The target is a putative glutamine amidotransferase from Eubacteriales.

Target sequence: MKPRVLLSCSPNGAVNYENAILCAGGTPVSICFPSVVEEYDGLLLCGGGDIAPSCFHQENRGSKEINALRDESELALISAFLSKNKPIMGICRGHQVLNVSLGGSLIQDISPELHLFHTVEEWEAGDKIHPIRTLSGSLPARLLGPVCAVNSSHHQAVDAIGRGLNATAWSESGLVEALEHENLPVFSFQFHPERISYYRRRPDACDCASIFEHFIALCGGG

Starting nanobody, numbered sequentially along the chain: QVQLQESGGGLVEAGGSLRLSCLGSGLFLYTSKVGWFRQAPGKEREFVASIDESGRTTNYADSVKGRFTISRDNAKNTVYLQMSSLKPEDTAVYYCAGKDGSEPPVWGQGTQVTVSS

Co-folded model of the target and the binder:
């Protein structure tokens, strides 16, 4: 029986995440602002707008497109899945909200010179491409190798790292590109593997299909 | 499937007014920043106006400031573009787009606005 994966996503971006989960052998269930719902084998936290800075005890210093309902929903979902030791993967916003849920913080707007490498114009769809380096022996090192090219479409980044999480990949400027929990099947990426895997593969970035296949294996009890 | 559907376009004389509507279908616009864009024949698509999720922050292209007003009615899942003092150079296909953070925008199919001199 295929693992059932809850996708917490915005209505504007579910298709790429759904297709990646389908291709990896799971059953995606996409819900905007889900309440706590049982009977899923794993949680995928999708991309979207910025988390309210009050969630990490800061005044707003550059966060935008905030939706408090989504923040509240996703914080509750993370707590529920953590309590049941179920797999969680976070992508872009999902990487950031996972960090915040465990007591971490965010850089609310990366420095202007870094926008050239990481930030996409507001209404354009093209991702930037840049290298990352991975920590030897980590999940991203095993799945992607010590160095690879990934995509980027973000203006915020992880700052203080949440409880139980370790940084396992970085951009050239040192922005955190991957987090991995020390004990639980919980990990996240700042980049968008759903846009560089399977039918979305591109020659200028690494193939990230293995990320989804690893996640689905975890959801299947493996 | 998430879709946006524009309506309200048509033929209007210079100096006239039109109201365009952007309706979300399977998309809850209250979670999205919404923009209006236009594309005239032989030109690139250009930004016209945008409104944030709450309706409190709006932006306008210089060419339309004071003549166009963007608004939203989240209960009806609709965003409006009220166009007044229309000029022949406003002739274009008008598109709405919805966006949530770093996710790619979702675009409507467009509605034609033609302003006769």
């Amino acid at each position: 029986m295929k693992p059932r994966v809850l996708l917490s996503c915005s209505p504007n971006g579910a298709v790429n995440y759904e297709n990646a989960i389908l291709c990896a052998g799971g059953t995606p269930v996409s819900i905007c602002f889900p309440s706590v719902v049982e009977e899923y084998d794993g949680l995928l936290l999708c991309g979207g707008g910025d988390i309210a800075p009050s969630c990490f005890h800061q005044e707003n210093r550059g966060s935008k497109e905030i939706n408090a309902l989504r923040d509240e929903s996703e914080l509750a979902l993370i707590s529920a899945f953590l309590s049941k030791n179920k797999p969680i993967m976070g992508i872009c916003r999902g990487h950031q909200v996972l960090n915040v849920s465990l007591g971490g913080s965010l850089i609310q707007d990366i420095s202007p010179e870094l926008h050239l490498f990481h930030t996409v114009e507001e209404w354009e769809a093209g991702d930037k491409i840049h290298p990352i380096r991975t920590l030897s022996g980590s999940l991203p090192a095993r799945l992607l190798g010590p160095v690879c090219a990934v995509n980027s479409s973000h203006h915020q980044a992880v700052d203080a790292i949440g409880r139980g999480l370790n940084a396992t990949a970085w951009s050239e400027s040192g922005l955190v590109e991957a987090l991995e929990h020390e004990n639980l099947p919980v990990f996240s990426f700042q980049f968008h593997p759903e846009r560089i895997s399977y039918y979305r593969r591109r020659p200028d970035a690494c193939d990230c299909a293995s990320i989804f296949e690893h996640f689905i294996a975890l959801c299947g009890g493996g | 499937q998430v879709q946006l559907q524009e309506s309200g376009g048509g033929l209007v004389e210079a100096g006239g007014s039109l109201r365009l509507s952007c309706l979300g279908s399977g998309l809850f616009l209250y979670t999205s920043k919404v923009g209006w864009f236009r594309q005239a024949p032989g030109k690139e698509r250009e930004f016209v106006a945008s409104i944030d999720e709450s309706g409190r922050t709006t932006n306008y292209a210089d060419s339309v400031k004071g003549r166009f007003t963007i608004s939203r009615d989240n209960a009806k899942n609709t965003v409006y573009l009220q166009m007044s003092s229309l000029k022949p150079e406003d002739t274009a296909v008008y598109y709405c787009a919805g966006k949530d953070g770093s996710e790619p925008p979702v675009w409507g199919q467009g509605t034609q606005v033609t302003v006769s001199s």

All structures and binding outcomes here come from computation, not experiment.

## Round 1: K33F+K99R+G101L

In the K33F+K99R+G101L variant, the predicted interaction is greatly weakened. In the starting binder, Lys33 (CDR1) and Lys99 (CDR3) lie against target Glu122 and Trp123, and the backbone of Gly101 hydrogen-bonds to target Glu65. Phenylalanine cannot keep Lys33's salt bridge to Glu122, and leucine may crowd the loop. With no reliable pose, the edits cannot be judged separately. The start remains the working design.

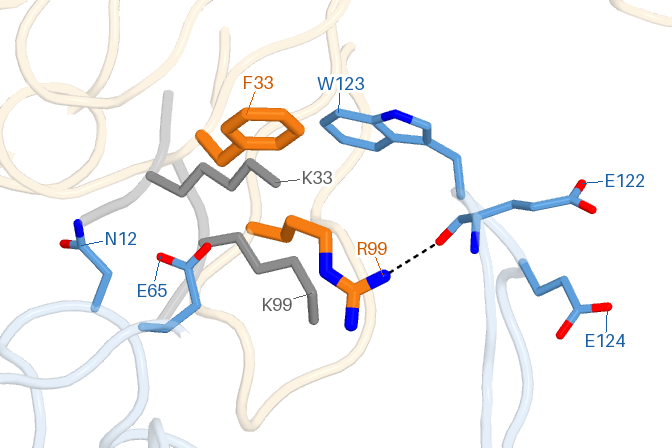
K99R and K33F near target Glu122 and Trp123, with old side chains gray, new ones orange and target residues blue. The close-ups each come from a single predicted structure, whose polar contacts are dashed; the text counts only contacts that most of the models share.

## Round 2: S32H

With S32H, the binder is expected to bind less strongly. Ser32 in CDR1 hydrogen-bonds to target Asn12, and the histidine variant finds no dependable placement. The ring may be too bulky for a spot that suits a small hydroxyl. Serine stays.

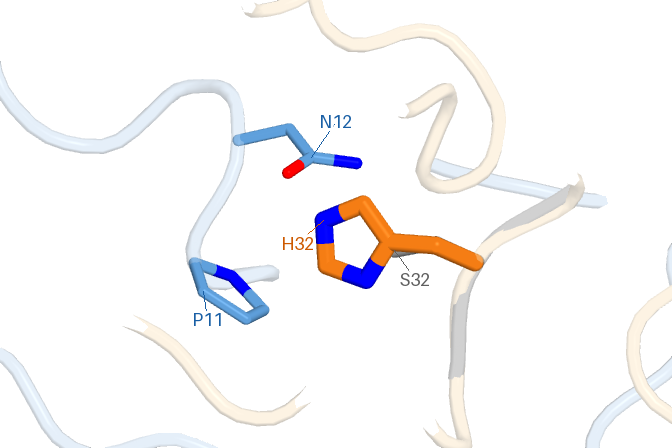
S32H laid onto the earlier pose, beside target Pro11 and Asn12.

## Round 3: D100E

D100E is predicted to leave the binder about as good as the working design. Asp100 in CDR3 hydrogen-bonds to target Ser10 and forms a salt bridge with target Arg70. The longer glutamate keeps the Ser10 bond and trades Arg70 for a hydrogen bond to target Asn12, while binder Glu103 loses some packing. These changes may cancel, and the edit is not kept.

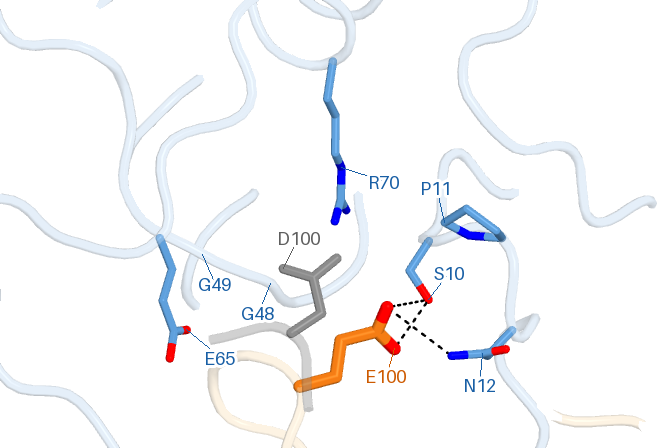
D100E with target Ser10, Asn12 and Arg70.

## Round 4: E53R+G101K

E53R+G101K sharply weakens the modelled interaction. Glu53 in CDR2 only grazes target Glu65, so a positive charge there is chemically reasonable. Lysine at 101, however, puts a long side chain where glycine brings the backbone up to Glu65. No trustworthy pose emerges to show which edit is responsible, and both are dropped.

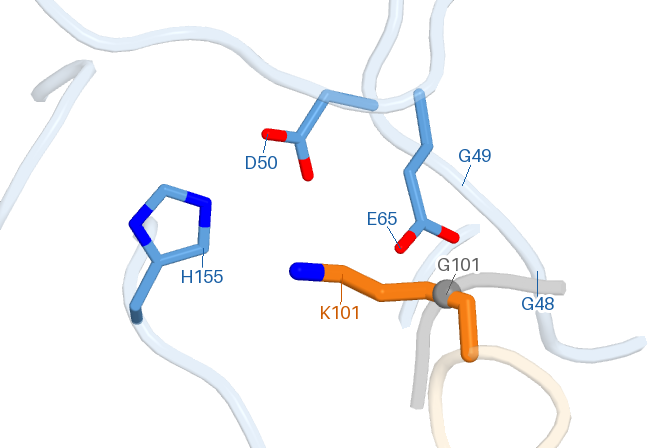
G101K near target Gly48, Gly49 and Glu65.

## Round 5: K33M+G101N

In the K33M+G101N variant, predicted binding is much weaker, and the pair is discarded. Methionine resembles Lys33 in shape but lacks its charge for target Glu122, and the binder again has no settled pose. Every replacement of Gly101 so far accompanies a large loss, suggesting a need for glycine's size or flexibility, though none is tested alone.

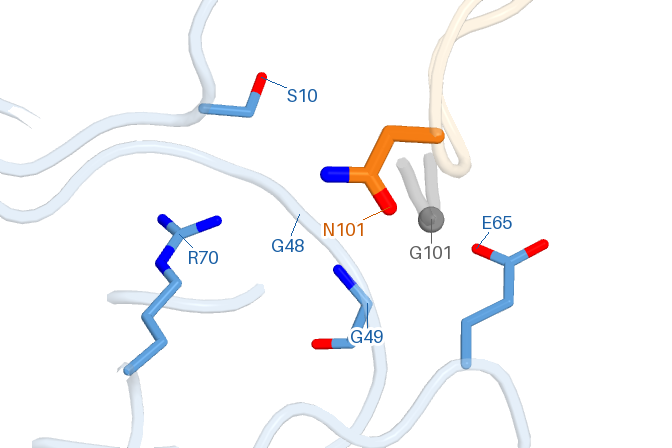
G101N near target Gly48, Gly49 and Glu65.

## Round 6: L27M+T31V+S102D

Edited by L27M+T31V+S102D, the binder is expected to bind more strongly. In CDR1, Val31 rests against target Pro11, which threonine only brushed, while Met27 trades leucine's faint contacts for no consistent one. In CDR3, Ser102 lay against target Ser153 and bonded to Gly48 and Arg195 through its backbone. Asp102 still bonds to Gly48 and Arg195, nestles against target Gly47 and Cys92, and adds a hydrogen bond to target His192.

Both the nonpolar contact with proline and the new carboxylate could help, but the credit cannot be divided. This becomes the working design.

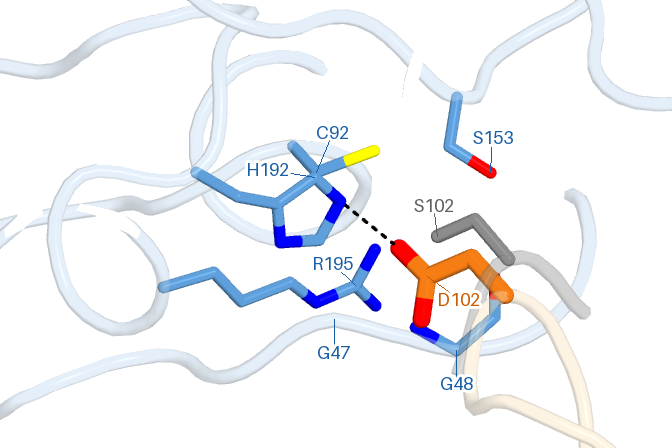
S102D among target Gly47, Gly48, Cys92, His192 and Arg195.

## Round 7: E103Y+P104I

E103Y+P104I is predicted to make a far poorer binder than the working design. Glu103 in CDR3 forms a salt bridge with target Arg195, which Pro104 touches lightly. The edits remove both a charge and proline's backbone constraint, and either might explain why the pose becomes uncertain. Neither is kept.

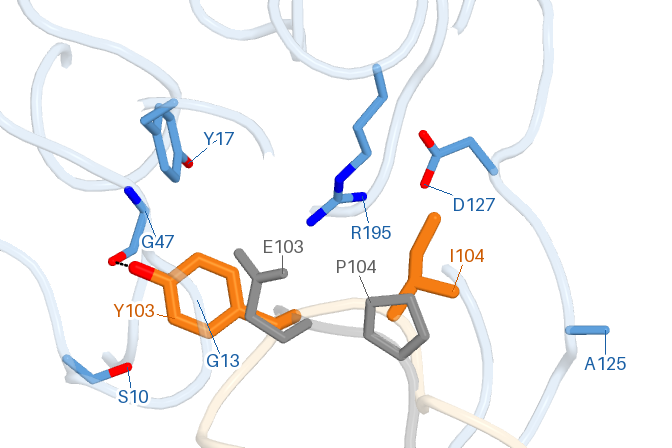
E103Y and P104I near target Tyr17, Gly47 and Arg195.

## Round 8: F28M+E53Y+D100H

F28M+E53Y+D100H greatly weakens the computed interaction and is set aside. Binder Phe28 sits against target Pro11 and Asn12, Asp100 bonds to target Ser10, and Glu53 is marginal. Losing the aromatic ring or the acid could be costly, but without a reliable pose the cause stays open.

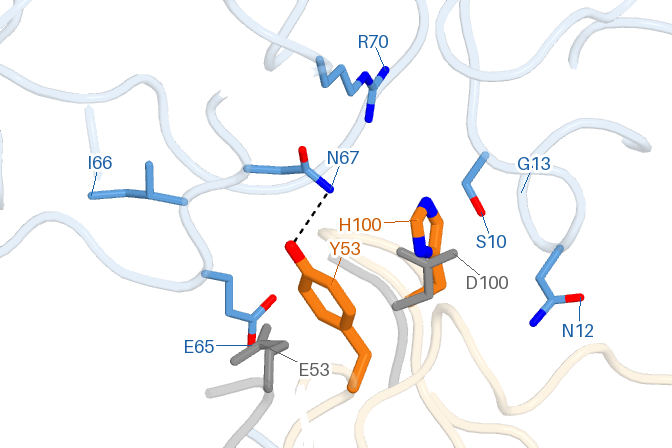
D100H and E53Y near target Ser10, Glu65 and Arg70.

## Round 9: E103Q

In the E103Q variant, the predicted interaction is much weaker. Glutamine is nearly the size of Glu103 but cannot form its salt bridge with target Arg195, and no credible pose remains. This lone edit suggests that the site needs the carboxylate, despite the like charge of nearby target Glu194. Glutamate stays.

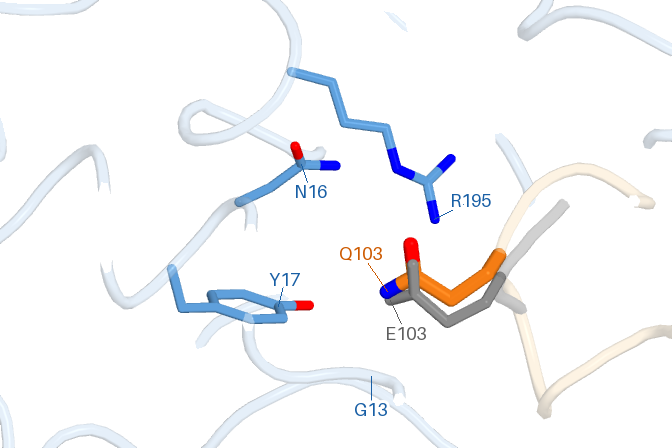
E103Q near target Tyr17 and Arg195.

## Round 10: Y30G

With Y30G, the binder is expected to bind about as strongly. Neither tyrosine nor glycine at this CDR1 position touches the target consistently, and contact with target Asn12 simply passes from binder Phe28 to Met27. The ring seems dispensable in this design, but the edit is not carried forward.

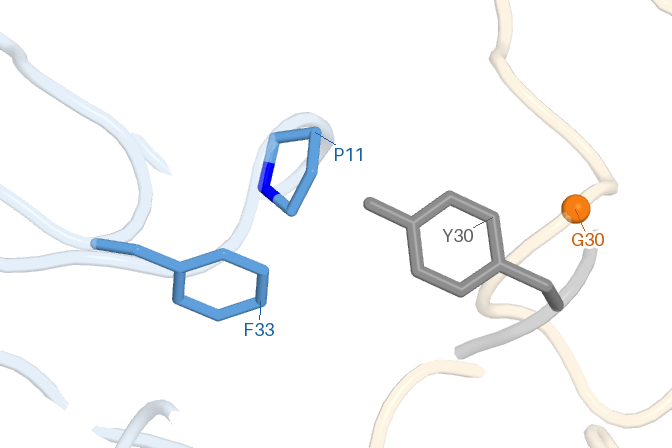
Y30G near target Pro11 and Phe33.

## Round 11: E53R+K99R

E53R+K99R is predicted to yield a better binder. Where Glu53 skimmed target Glu65, Arg53 hydrogen-bonds to the backbone of target Ile66 and lies against Asn67. Arg99 keeps lysine's contact with target Glu122 and Trp123, and binder Asp102 gains a bond to the backbone of target Arg93.

Arginine's reach and charge plausibly suit this acidic stretch. Both edits join the working design, and their success together casts suspicion on their partners in rounds 1 and 4.

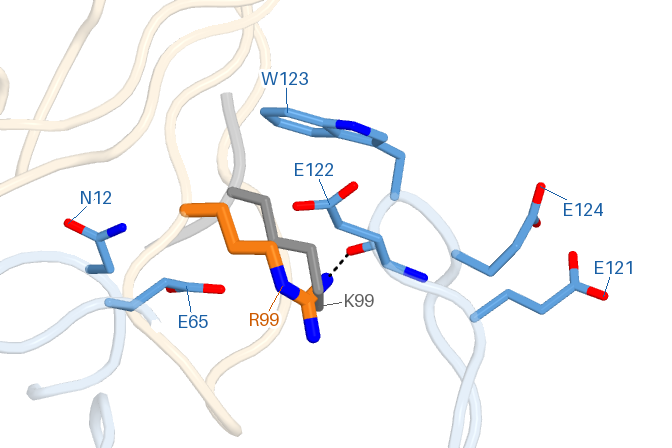
K99R near target Glu65, Glu122 and Trp123.

## Round 12: V34T

V34T strengthens the modelled interaction and enters the working design. Valine and threonine at this CDR1 position are both only just in reach of target Trp123, so direct contact does not explain the gain. Elsewhere, binder Gln1 meets target Gly13, Val2 forms a backbone hydrogen bond with target Pro11, and Met27 settles against that proline.

Meanwhile binder Phe28, Asp102 and Glu103 lose their links to target Asn12, Arg93 and Arg195, respectively. Glu103's value therefore seems to extend beyond that salt bridge.

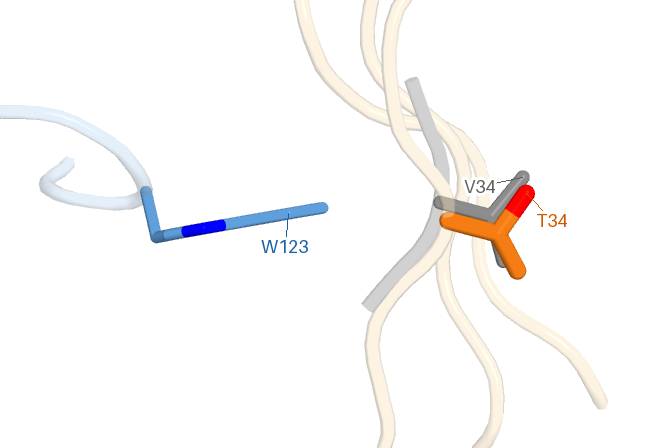
V34T beside target Trp123.

## Round 13: A97E+R99H+E103V

In the A97E+R99H+E103V variant, predicted binding falls steeply. These CDR3 edits put a charge where Ala97 meets target Trp123, remove the arginine that now pairs with target Glu65 and Glu122, and forfeit Glu103's hydrogen bonds to target Tyr17 and the Gly47 backbone. Any of them could account for the unresolved pose, and none is kept.

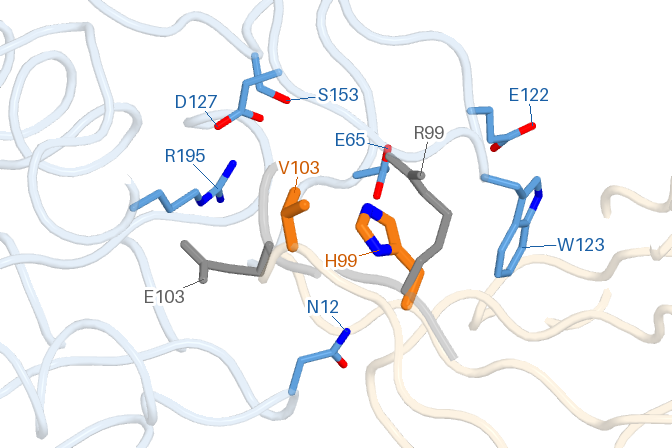
E103V and R99H laid onto the earlier pose, near target Glu65, Glu122, Trp123 and Arg195.

## Round 14: V31T

With V31T, which restores the starting residue, the binder is expected to bind far less strongly. Val31 by now only brushes target Pro11 and Asn12, whereas threonine presses against Pro11 and hydrogen-bonds to Asn12. But the pose shifts, and binder Gln1 and Val2 lose their hold on target Gly13 and Pro11. The new bond may favor a poorer overall placement. Valine stays.

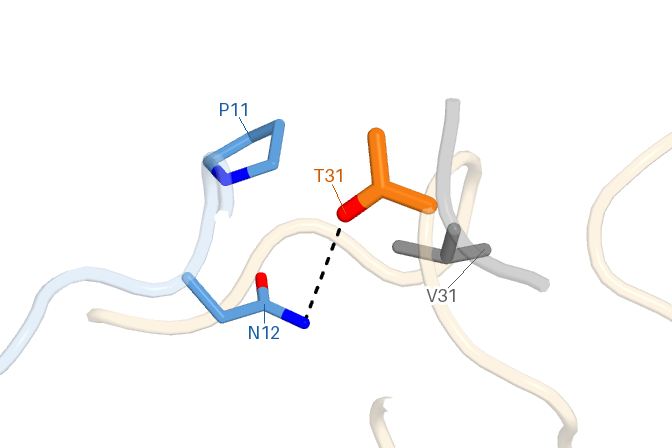
V31T beside target Pro11 and Asn12.

## Round 15: E103I+P104L

E103I+P104L is predicted to leave a much poorer binder, with no convincing pose. Isoleucine cannot supply Glu103's hydrogen bonds to target Tyr17 and Gly47, and leucine may alter the backbone through which Pro104 bonds to target Asn12. The result fits the earlier losses at 103, though it does not isolate that position. Both edits are dropped.

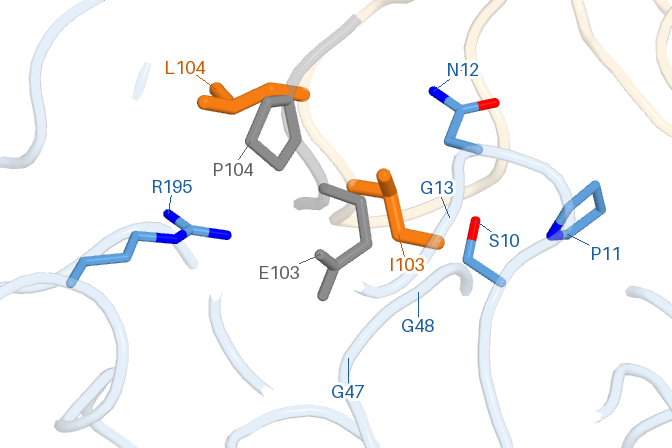
E103I and P104L laid onto the earlier pose, near target Asn12, Gly47 and Arg195.

## Round 16: R53W

R53W weakens the computed interaction. Tryptophan makes only glancing contact with target Ile66, giving up arginine's backbone hydrogen bond there and its contact with Asn67. Binder Asp102 and Glu103 regain their links to target Arg93 and Arg195, which does not compensate. A flexible hydrogen-bond donor appears to suit this spot better than a bulky ring, so arginine stays.

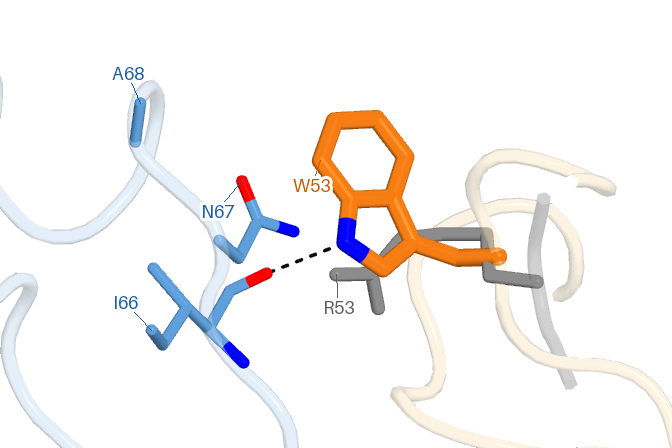
R53W beside target Ile66 and Asn67.

## What the target wants

The best design is that of round 12, carrying L27M+T31V+V34T+E53R+K99R+S102D. It is predicted to bind far better than the start, with a confidently modelled interface.

Final sequence: QVQLQESGGGLVEAGGSLRLSCLGSGMFLYVSKTGWFRQAPGKEREFVASIDRSGRTTNYADSVKGRFTISRDNAKNTVYLQMSSLKPEDTAVYYCAGRDGDEPPVWGQGTQVTVSS

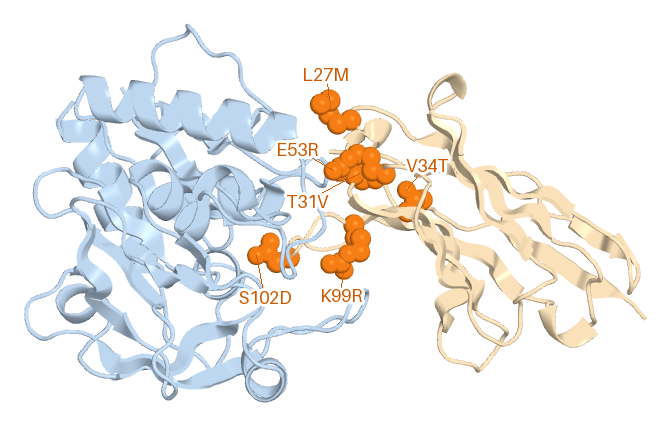
The final complex, with the target pale blue, the binder pale orange and side chains that differ from the start as orange spheres.

The predictions favor an acidic CDR3 built around Gly101. Binder Asp100 engages target Ser10 and Arg70, with glutamate tolerated when tried. Asp102 reaches target Gly48 and His192, and Glu103 bonds to target Tyr17 and Gly47.

Beside these, they favor long, positive side chains: binder Lys33 for target Glu122, Arg99 for Glu65 and Glu122, and Arg53 for the Ile66 backbone. Binder Phe37 and Ala97 help cover target Trp123, while Val2, Met27 and Tyr30 gather around target Pro11. Val31 and Thr34 appear to help indirectly, through the binder's placement.

The predictions argue against neutralizing binder Glu103, returning threonine to 31, or putting histidine at 32 or tryptophan at 53. Replacing Gly101, Lys33 or Pro104 also looks risky, though that evidence comes only from combined edits.